The binder covers a surface of a gammaproteobacterial glutathione S-transferase where several helices meet loops and an acidic stretch near the C-terminus. It is a 64-residue minibinder with two helices.

Target sequence: MTELTLVIGNQNYSSWSLRPWLFLAHHAIPFKTKKVSLFTDSMERDLAVHFSDNKVPILIDEDLEVWDSLAILEYLVERFPETRGWPEERSARAVARSVCAEMHSGFFGMRGELPMNCRRRFPGFEPGPEAQRDIDRVLGLWRFCRERYGASGPWLFGEFSAADCMYAPVVMRLLSYEIPLDTVSTVYARTLFESPAMQQWVKAGAGEAEVIDEDEADWPSVPF

Starting binder: MLTRAEFREVILQTYLPSAKVRLAKAEIAGRSGTPAGKKELEEAERYLRQVKKMLVRNERADIT

The predicted pose of the binder on its target:
Amino acid sequence: MTELTLVIGNQNYSSWSLRPWLFLAHHAIPFKTKKVSLFTDSMERDLAVHFSDNKVPILIDEDLEVWDSLAILEYLVERFPETRGWPEERSARAVARSVCAEMHSGFFGMRGELPMNCRRRFPGFEPGPEAQRDIDRVLGLWRFCRERYGASGPWLFGEFSAADCMYAPVVMRLLSYEIPLDTVSTVYARTLFESPAMQQWVKAGAGEAEVIDEDEADWPSVPF
Amino acid sequence: MLTRAEFREVILQTYLPSAKVRLAKAEIAGRSGTPAGKKELEEAERYLRQVKKMLVRNERADIT
């Protein structure tokens, strides 16, 4: 029996780790978690044995190591075809990959200004112009996908897919910083945030004692 | 949409100088001792810290 191990960083902060973790947890695929403490001396030691260039997440499937959060998702979809991890219809699948690639390679304003945090909410936080531009693009992408490809269910492309995994950290960011959302985006964000696997991650992240000061916003906050 | 390198330059060339100018103005306003002046000084100091942290997070974006 093949046993999967996912090497992840601190769950409160590690957006890239959440992506493949959510895929595995949502589909109830058995796996073990190996956590490393981000940006510590122990992180360098713990990751030195892997070819991931000191990065998380890493998926270990027997003697195979897959790194990079999007590459891991593609591997899992192929490995577990019963998950139907990409939309079946060709045009939906192409768009799903496009919005995933955009999330993977962009949105640095939003990512830099709104660090992921499962513990806290930040009422009154005002994004700067680069973050706001990124947020507006994300919401536009969500509306487009939901309206054009979402008829079969409540997930971004109807059924749960790798695209939901790629955008789960954004859902967490937008809710933590109390970003105003349009109606379509609100319903989508709530669907993802309230899902059992996502709640499992949020509870675990919120319970972590370790604080990474550089990833905490300098803004008044309340418990999530 | 900005790349990581392009956003780094925006932080260094726009956000950081703007935060420093805001703080300098707030220091003058804070000398008045009014509640509004003291609040603006606190907010300007906080914003400068936020901008410095944005730079650190942008440099780490490929790790987390």
């Amino acid at each position: 029996m093949t046993e999967l191990t996912l090497v992840i960083g601190n769950q409160n902060y590690s957006s890239w780790s959440l992506r493949p973790w959510l895929f595995l947890a949502h589909h109830a695929i058995p796996f073990k978690t190996k956590k490393v403490s981000l940006f510590t001396d122990s992180m360098e030691r713990d990751l030195a044995v892997h070819f991931s260039d000191n990065k998380v997440p890493i998926l270990i499937d027997e003697d195979l190591e897959v790194w990079d959060s999007l590459a891991i998702l593609e591997y899992l979809v192929e490995r577990f075809p019963e998950t139907r991890g990409w939309p079946e219809e060709r045009s939906a699948r192409a768009v799903a990959r496009s919005v995933c690639a955009e999330m993977h390679s962009g949105f640095f304003g939003m990512r830099g200004e709104l660090p992921m945090n499962c513990r806290r909410r930040f009422p009154g936080f005002e994004p700067g112009p680069e973050a706001q531009r990124d947020i507006d693009r994300v919401l536009g992408l969500w509306r487009f996908c939901r309206e054009r490809y979402g008829a079969s269910g409540p997930w971004l492309f109807g059924e749960f897919s790798a695209a939901d995994c790629m955008y789960a950290p954004v859902v967490m960011r937008l809710l933590s910083y109390e970003i105003p959302l349009d109606t379509v985006s609100t319903v989508y964000a709530r669907t993802l945030f309230e899902s059992p696997a996502m709640q499992q991650w949020v509870k675990a992240g919120a319970g972590e004692a370790e604080v990474i000061d550089e990833d905490e916003a300098d803004w008044p906050s309340v418990p999530f | 949409m900005l790349t990581r390198a392009e956003f780094r330059e925006v932080i260094l060339q726009t956000y950081l100088p703007s935060a420093k100018v805001r703080l300098a103005k707030a220091e003058i306003a804070g000398r008045s001792g009014t509640p509004a002046g003291k609040k603006e000084l606190e907010e300007a100091e906080r914003y400068l810290r936020q901008v410095k942290k944005m730079l650190v997070r942008n440099e780490r974006a490929d790790i987390t």

Every structure and binding outcome here comes from computation, and none has been measured. Each design is compared with the incumbent, the best one so far. Mutations are always in the binder, and the residues they touch belong to the target.

## Design 1

Q: Ile63, in the binder's tail, rests against the target's Phe39. What does tyrosine in place of Ile63 do?

A: The mutation is computed to be favorable, and this design becomes the incumbent. Tyrosine keeps Phe39 and reaches the target's Asn54 and Lys55, so its larger ring probably helps by covering more surface.

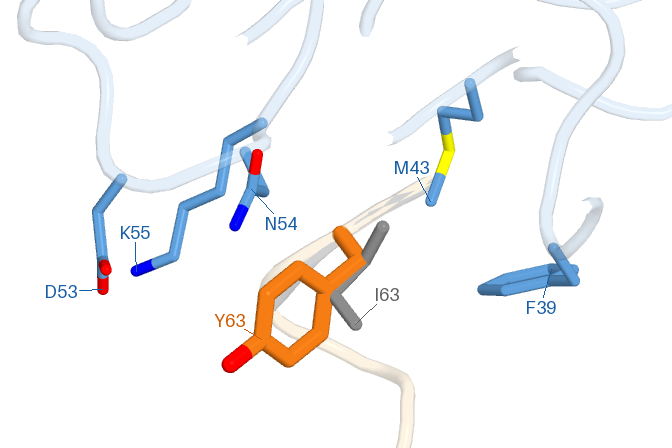
Tyrosine (orange) in place of Ile63 (gray), with target residues including Phe39, Asn54 and Lys55 in blue. Each close-up shows one of several predicted models, with close polar atoms joined by dashes; the text counts only contacts that most of the models share.

## Design 2

Q: Thr3, near the binder's N-terminus, only grazes Phe108. What about serine in place of Thr3?

A: Predicted binding is essentially unchanged, so threonine stays. Serine is just as peripheral, suggesting that the missing methyl group does little.

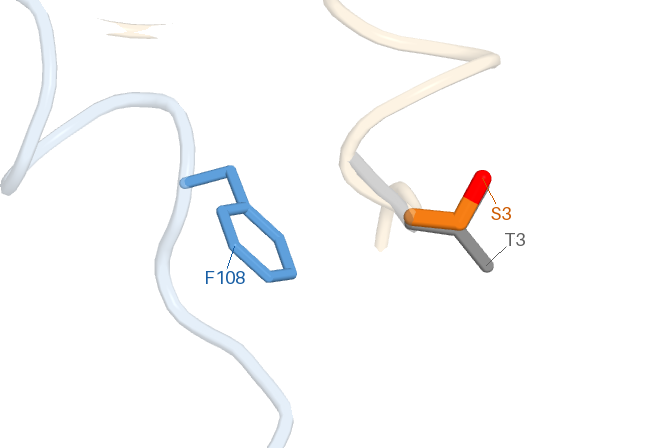
Serine in place of Thr3, with the target's Phe108.

## Design 3

Q: Phe7, in the first helix, lies against Phe108, Gly109 and Glu130. How does glutamine in place of Phe7 fare?

A: It is expected to hurt badly. Glutamine retains only Phe108, the binder shifts, and its Arg4 and Val10 lose contacts. A flexible polar chain probably cannot replace the ring's broad nonpolar face.

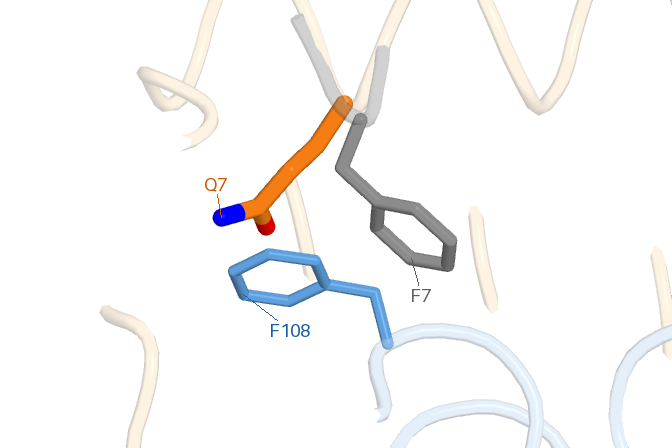
Glutamine in place of Phe7 near the target's Phe108, with the old binder overlaid on the new pose.

## Design 4

Q: The terminal Met1 touches Glu102 and Gly106. Arg57, in the second helix, hydrogen-bonds to the Gly112 and Glu214 backbones and contacts Pro115 and Asp215. What follows from phenylalanine in place of Met1 and isoleucine in place of Arg57?

A: Together they are computed to be strongly unfavorable. Phenylalanine moves to Arg133 and Arg137, while isoleucine loses Asp215 and the hydrogen bonds. Losing those bonds is a plausible cause, but either mutation could be responsible.

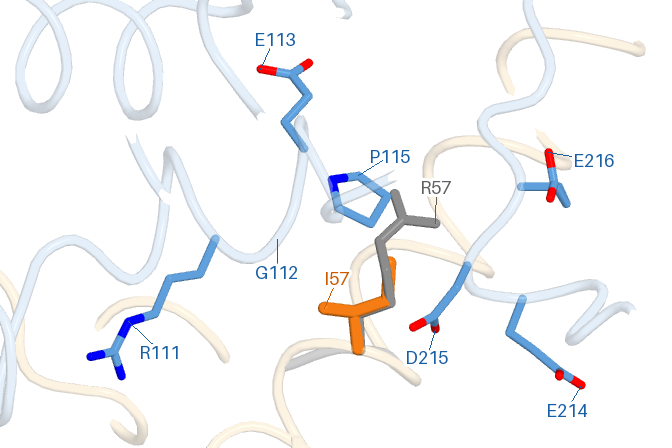
Isoleucine in place of Arg57, with the target's Gly112, Pro115, Glu214 and Asp215.

## Design 5

Q: Lys53, in the second helix, forms salt bridges with Asp213 and Asp218 and hydrogen bonds to the Asp213 and Glu216 backbones. What happens with glutamate in place of Lys53?

A: This is expected to hurt severely, and the model finds no reliable placement for the binder. The acidic loop probably repels glutamate, which also cannot donate lysine's hydrogen bonds.

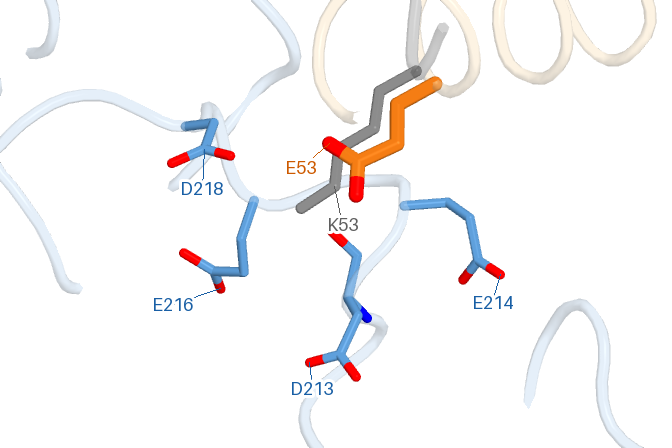
Glutamate in place of Lys53, with the target's Asp213, Glu214, Glu216 and Asp218.

## Design 6

Q: Arg57 bonds to the target's backbone, and Tyr63 covers its Phe39, Asn54 and Lys55. How do lysine in place of Arg57 and methionine in place of Tyr63 fare?

A: The pair is computed to be highly unfavorable, leaving the binding geometry uncertain. Lysine keeps the charge without arginine's branched hydrogen-bonding tip, and methionine lacks the ring. Either loss might matter.

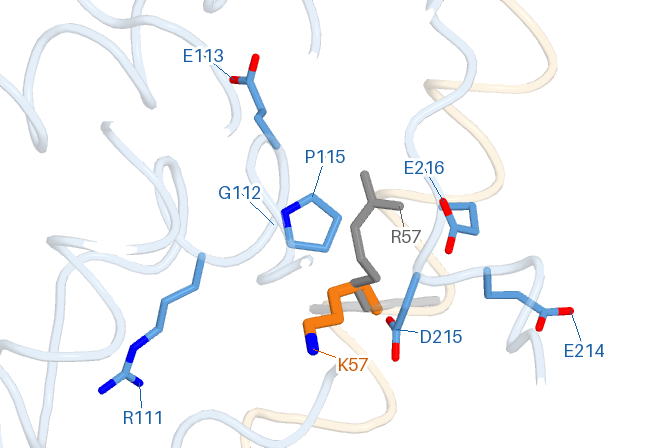
Lysine in place of Arg57, with the target's Gly112, Pro115, Glu214 and Asp215.

## Design 7

Q: Phe7 spans Phe108, Gly109 and Glu130. What does glutamate in place of Phe7 do?

A: A large loss of binding is expected. Glutamate keeps Phe108 and forms a salt bridge with Arg111, but the binder shifts and this position leaves Gly109 and Glu130. An ion pair apparently cannot make up for the ring.

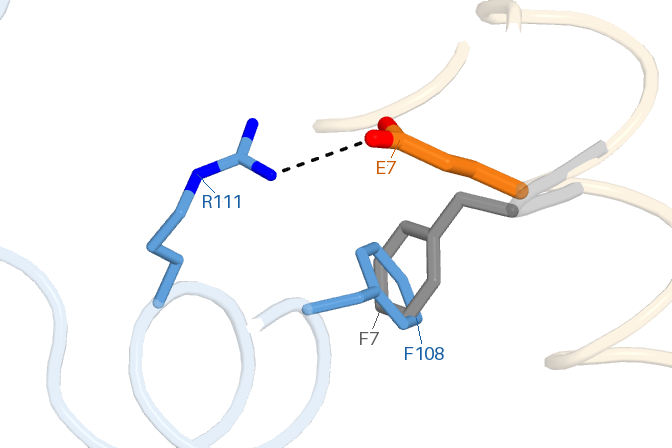
Glutamate in place of Phe7 near the target's Phe108 and Arg111, with the old binder overlaid on the new pose.

## Design 8

Q: Leu2, in the N-terminal loop, leans on Glu130. What about lysine in place of Leu2?

A: Lysine is expected to help and is carried forward. It keeps the contact and adds a salt bridge to Glu130, which may outweigh the like charge of the target's nearby Arg133.

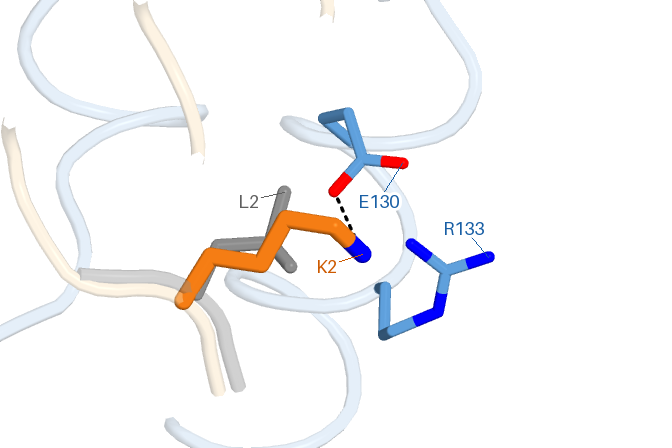
Lysine in place of Leu2, with the target's Glu130 and Arg133.

## Design 9

Q: Gln50, in the second helix, touches Asp218 and hydrogen-bonds to its backbone. How does lysine in place of Gln50 compare?

A: The computed effect is unfavorable. Lysine abandons Asp218 for Phe125 and a salt bridge with Glu113, while the binder's Tyr15 loses its hold on Glu113. The new pairing seems to cost more than it brings.

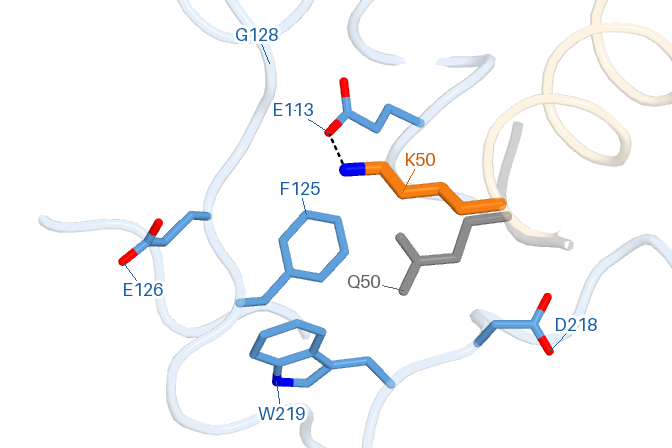
Lysine in place of Gln50, with the target's Glu113, Phe125 and Asp218.

## Design 10

Q: Arg4, early in the first helix, lies against Phe108. What does tyrosine in place of Arg4 do?

A: It is expected to hurt considerably. Tyrosine still touches Phe108, but the binder's Ala61 no longer does, and its Tyr15 loses Pro129 and a bond to the Glu130 backbone. The ring may disturb the fit, though these contacts do not fully explain so large a drop.

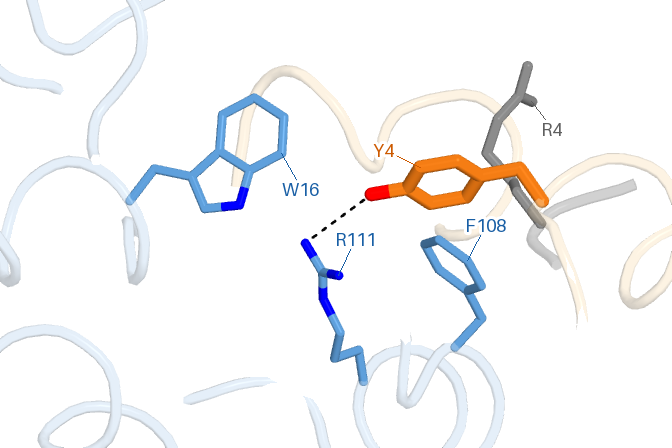
Tyrosine in place of Arg4, with the target's Trp16, Phe108 and Arg111.

## Design 11

Q: Lys53 bridges Asp213 and Asp218. What results from tyrosine in place of Lys53?

A: This design is computed to be unfavorable. Tyrosine touches Asp213 and Glu214 but makes none of lysine's salt bridges or hydrogen bonds. Together with the milder drop than for glutamate, this suggests a site that prefers positive charge to neutral, and neutral to negative.

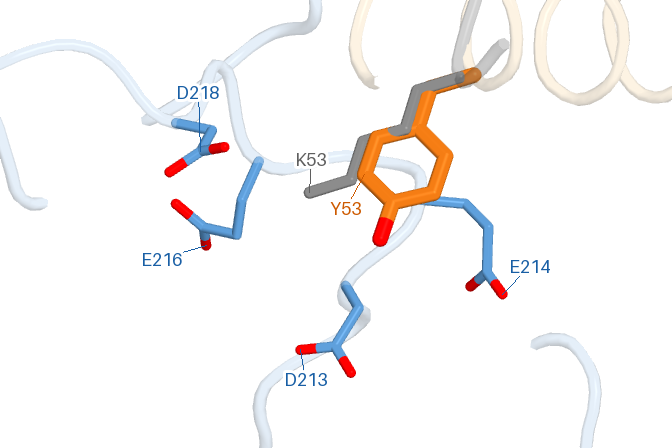
Tyrosine in place of Lys53, with the target's Asp213, Glu214 and Asp218.

## Design 12

Q: Tyr15, in the first helix, touches Pro129 and hydrogen-bonds to Glu113 and the Glu130 backbone. What about lysine in place of Tyr15?

A: The computed effect is neutral, and the incumbent stands. Lysine forms salt bridges with both glutamates, but the ring's contacts disappear, as does the binder's bridge from Lys2 to Glu130. Gains and losses appear to cancel.

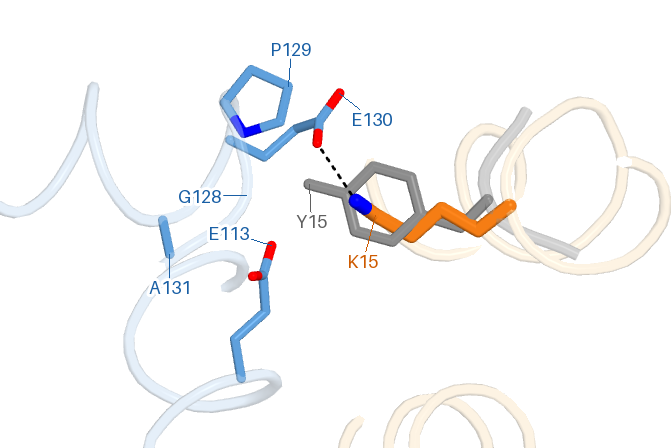
Lysine in place of Tyr15, with the target's Glu113, Pro129 and Glu130.

## Design 13

Q: Phe7 sits over Phe108, Gly109 and Glu130. How does arginine in place of Phe7 fare?

A: Arginine is computed to be very unfavorable. It retains only Phe108, and the binder's Met1 and Val10 lose contacts. Neutral, negative and positive polar replacements all fare poorly, pointing to the missing ring as the cause.

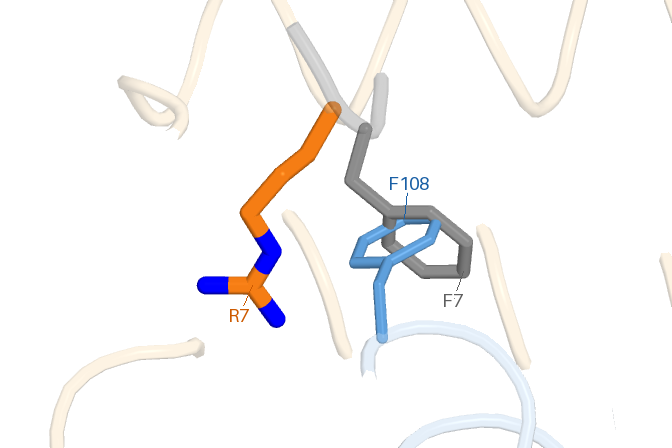
Arginine in place of Phe7 near the target's Phe108, with the old binder overlaid on the new pose.

## Design 14

Q: Tyr15 contacts Glu113, Pro129 and Glu130. The terminal Thr64 touches the target's Phe39 and bonds backbone to backbone with its Trp16. What follows from lysine in place of Tyr15 and isoleucine in place of Thr64?

A: The combination is expected to help, and both mutations enter the incumbent. Lysine again bridges both glutamates as the binder's Lys2 loses its bridge. Isoleucine nestles against the target's Tyr13, Leu38 and Phe39, its backbone bonding to Ser14, Ser15 and Trp16. Since the lysine alone is neutral, isoleucine's nonpolar fit probably supplies the gain.

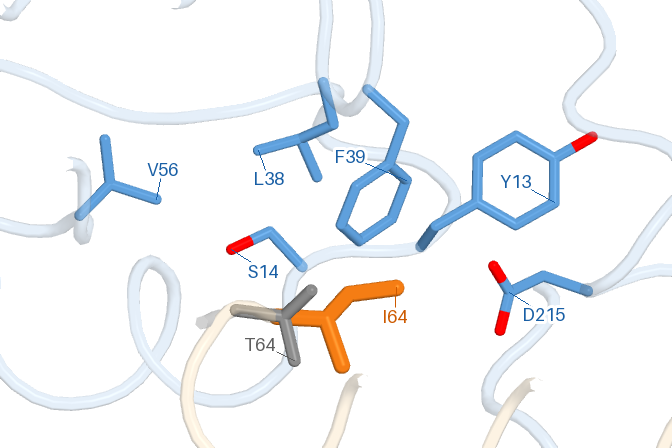
Isoleucine in place of Thr64, with the target's Tyr13, Ser14, Leu38 and Phe39.

## Design 15

Q: Ala61, late in the second helix, touches Phe108, and its backbone hydrogen-bonds to Arg111. What does glutamate in place of Ala61 do?

A: Little change is expected, so alanine remains. Glutamate keeps Phe108 and forms a salt bridge with Arg111, perhaps merely replacing the backbone bond, which is lost.

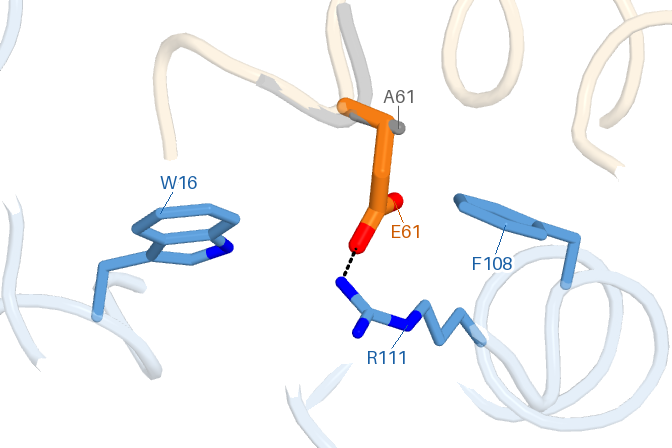
Glutamate in place of Ala61, with the target's Trp16, Phe108 and Arg111.

## Design 16

Q: Lys2 now touches Glu130 without a salt bridge. What about glycine in place of Lys2?

A: The computation finds no real difference, and lysine is kept. Glycine only brushes Gly106 and Phe108. With the binder's Lys15 now pairing with Glu130, this side chain seems dispensable.

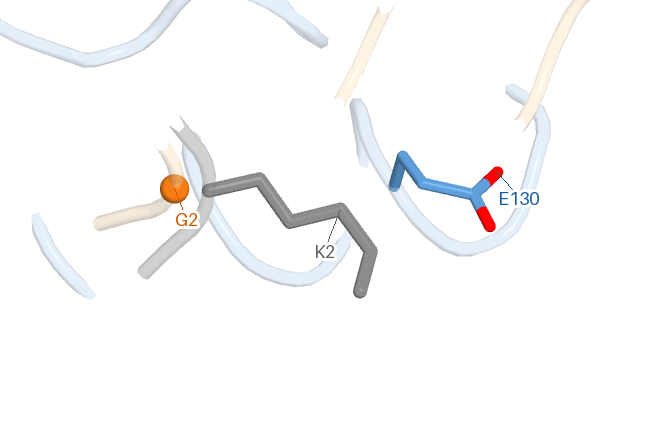
Glycine in place of Lys2, with the target's Glu130.

## Design 17

Q: In the second helix, Gln50 bonds to the Asp218 backbone, while Arg60 touches the target's Phe39 and forms a salt bridge with Glu214. How do histidine in place of Gln50 and lysine in place of Arg60 fare?

A: Jointly they are expected to hurt. Histidine leaves Asp218 for Glu113 and Phe125, as lysine does at that position, and the new Lys60 keeps Phe39 but loses Glu214. Both weaken contact with the acidic loop, so neither can be singled out.

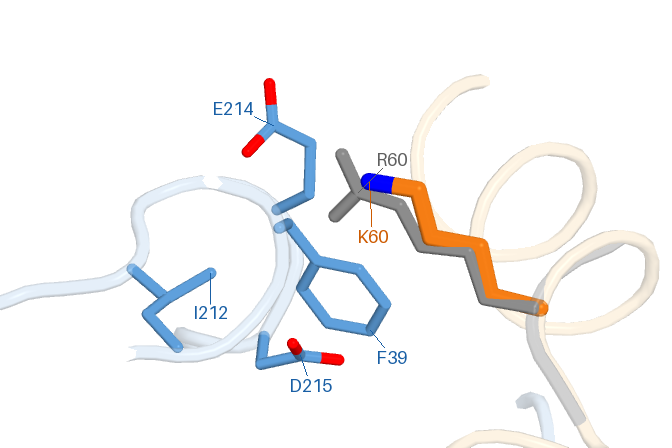
Lysine in place of Arg60, with the target's Phe39, Glu214 and Asp215.

## What the target wants

The best overall is design 14, carrying Lys2, Lys15, Tyr63 and Ile64. It is predicted to bind far better than the starting binder, with a confidently modelled interface.

Best binder: MKTRAEFREVILQTKLPSAKVRLAKAEIAGRSGTPAGKKELEEAERYLRQVKKMLVRNERADYI

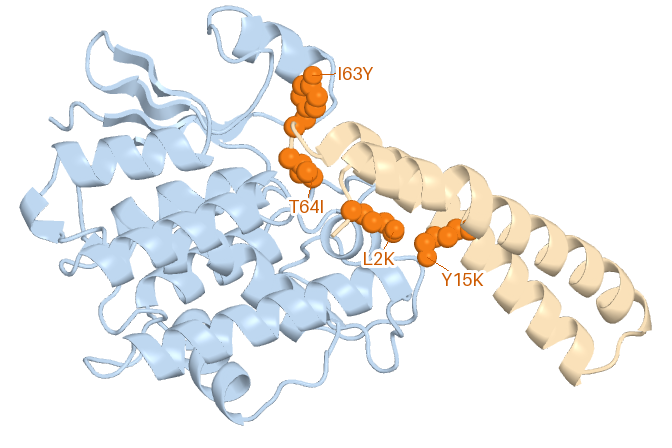
The final complex, with the target pale blue, the binder pale orange and the side chains that differ from the start as orange spheres.

The predictions favor an aromatic ring at binder position 7, over the target's Phe108 and Gly109. In the tail they favor tyrosine at 63 and a nonpolar side chain at 64, both beside the target's Phe39.

Along the acidic loop from Asp213 to Asp218, they favor the binder's Lys53 for its charge and Gln50 for its backbone hydrogen bond. The binder's Arg57 and Arg60 also look worth keeping, although each is changed only alongside another mutation. A lysine at binder position 2 or 15 suits the target's Glu130, but having both adds no evident benefit. Positions 3 and 61 tolerate the replacements tried.

The predictions argue against polar side chains at binder position 7, tyrosine at 4, loss of the positive charge at 53, and new salt bridges that come at the expense of established packing or backbone bonds.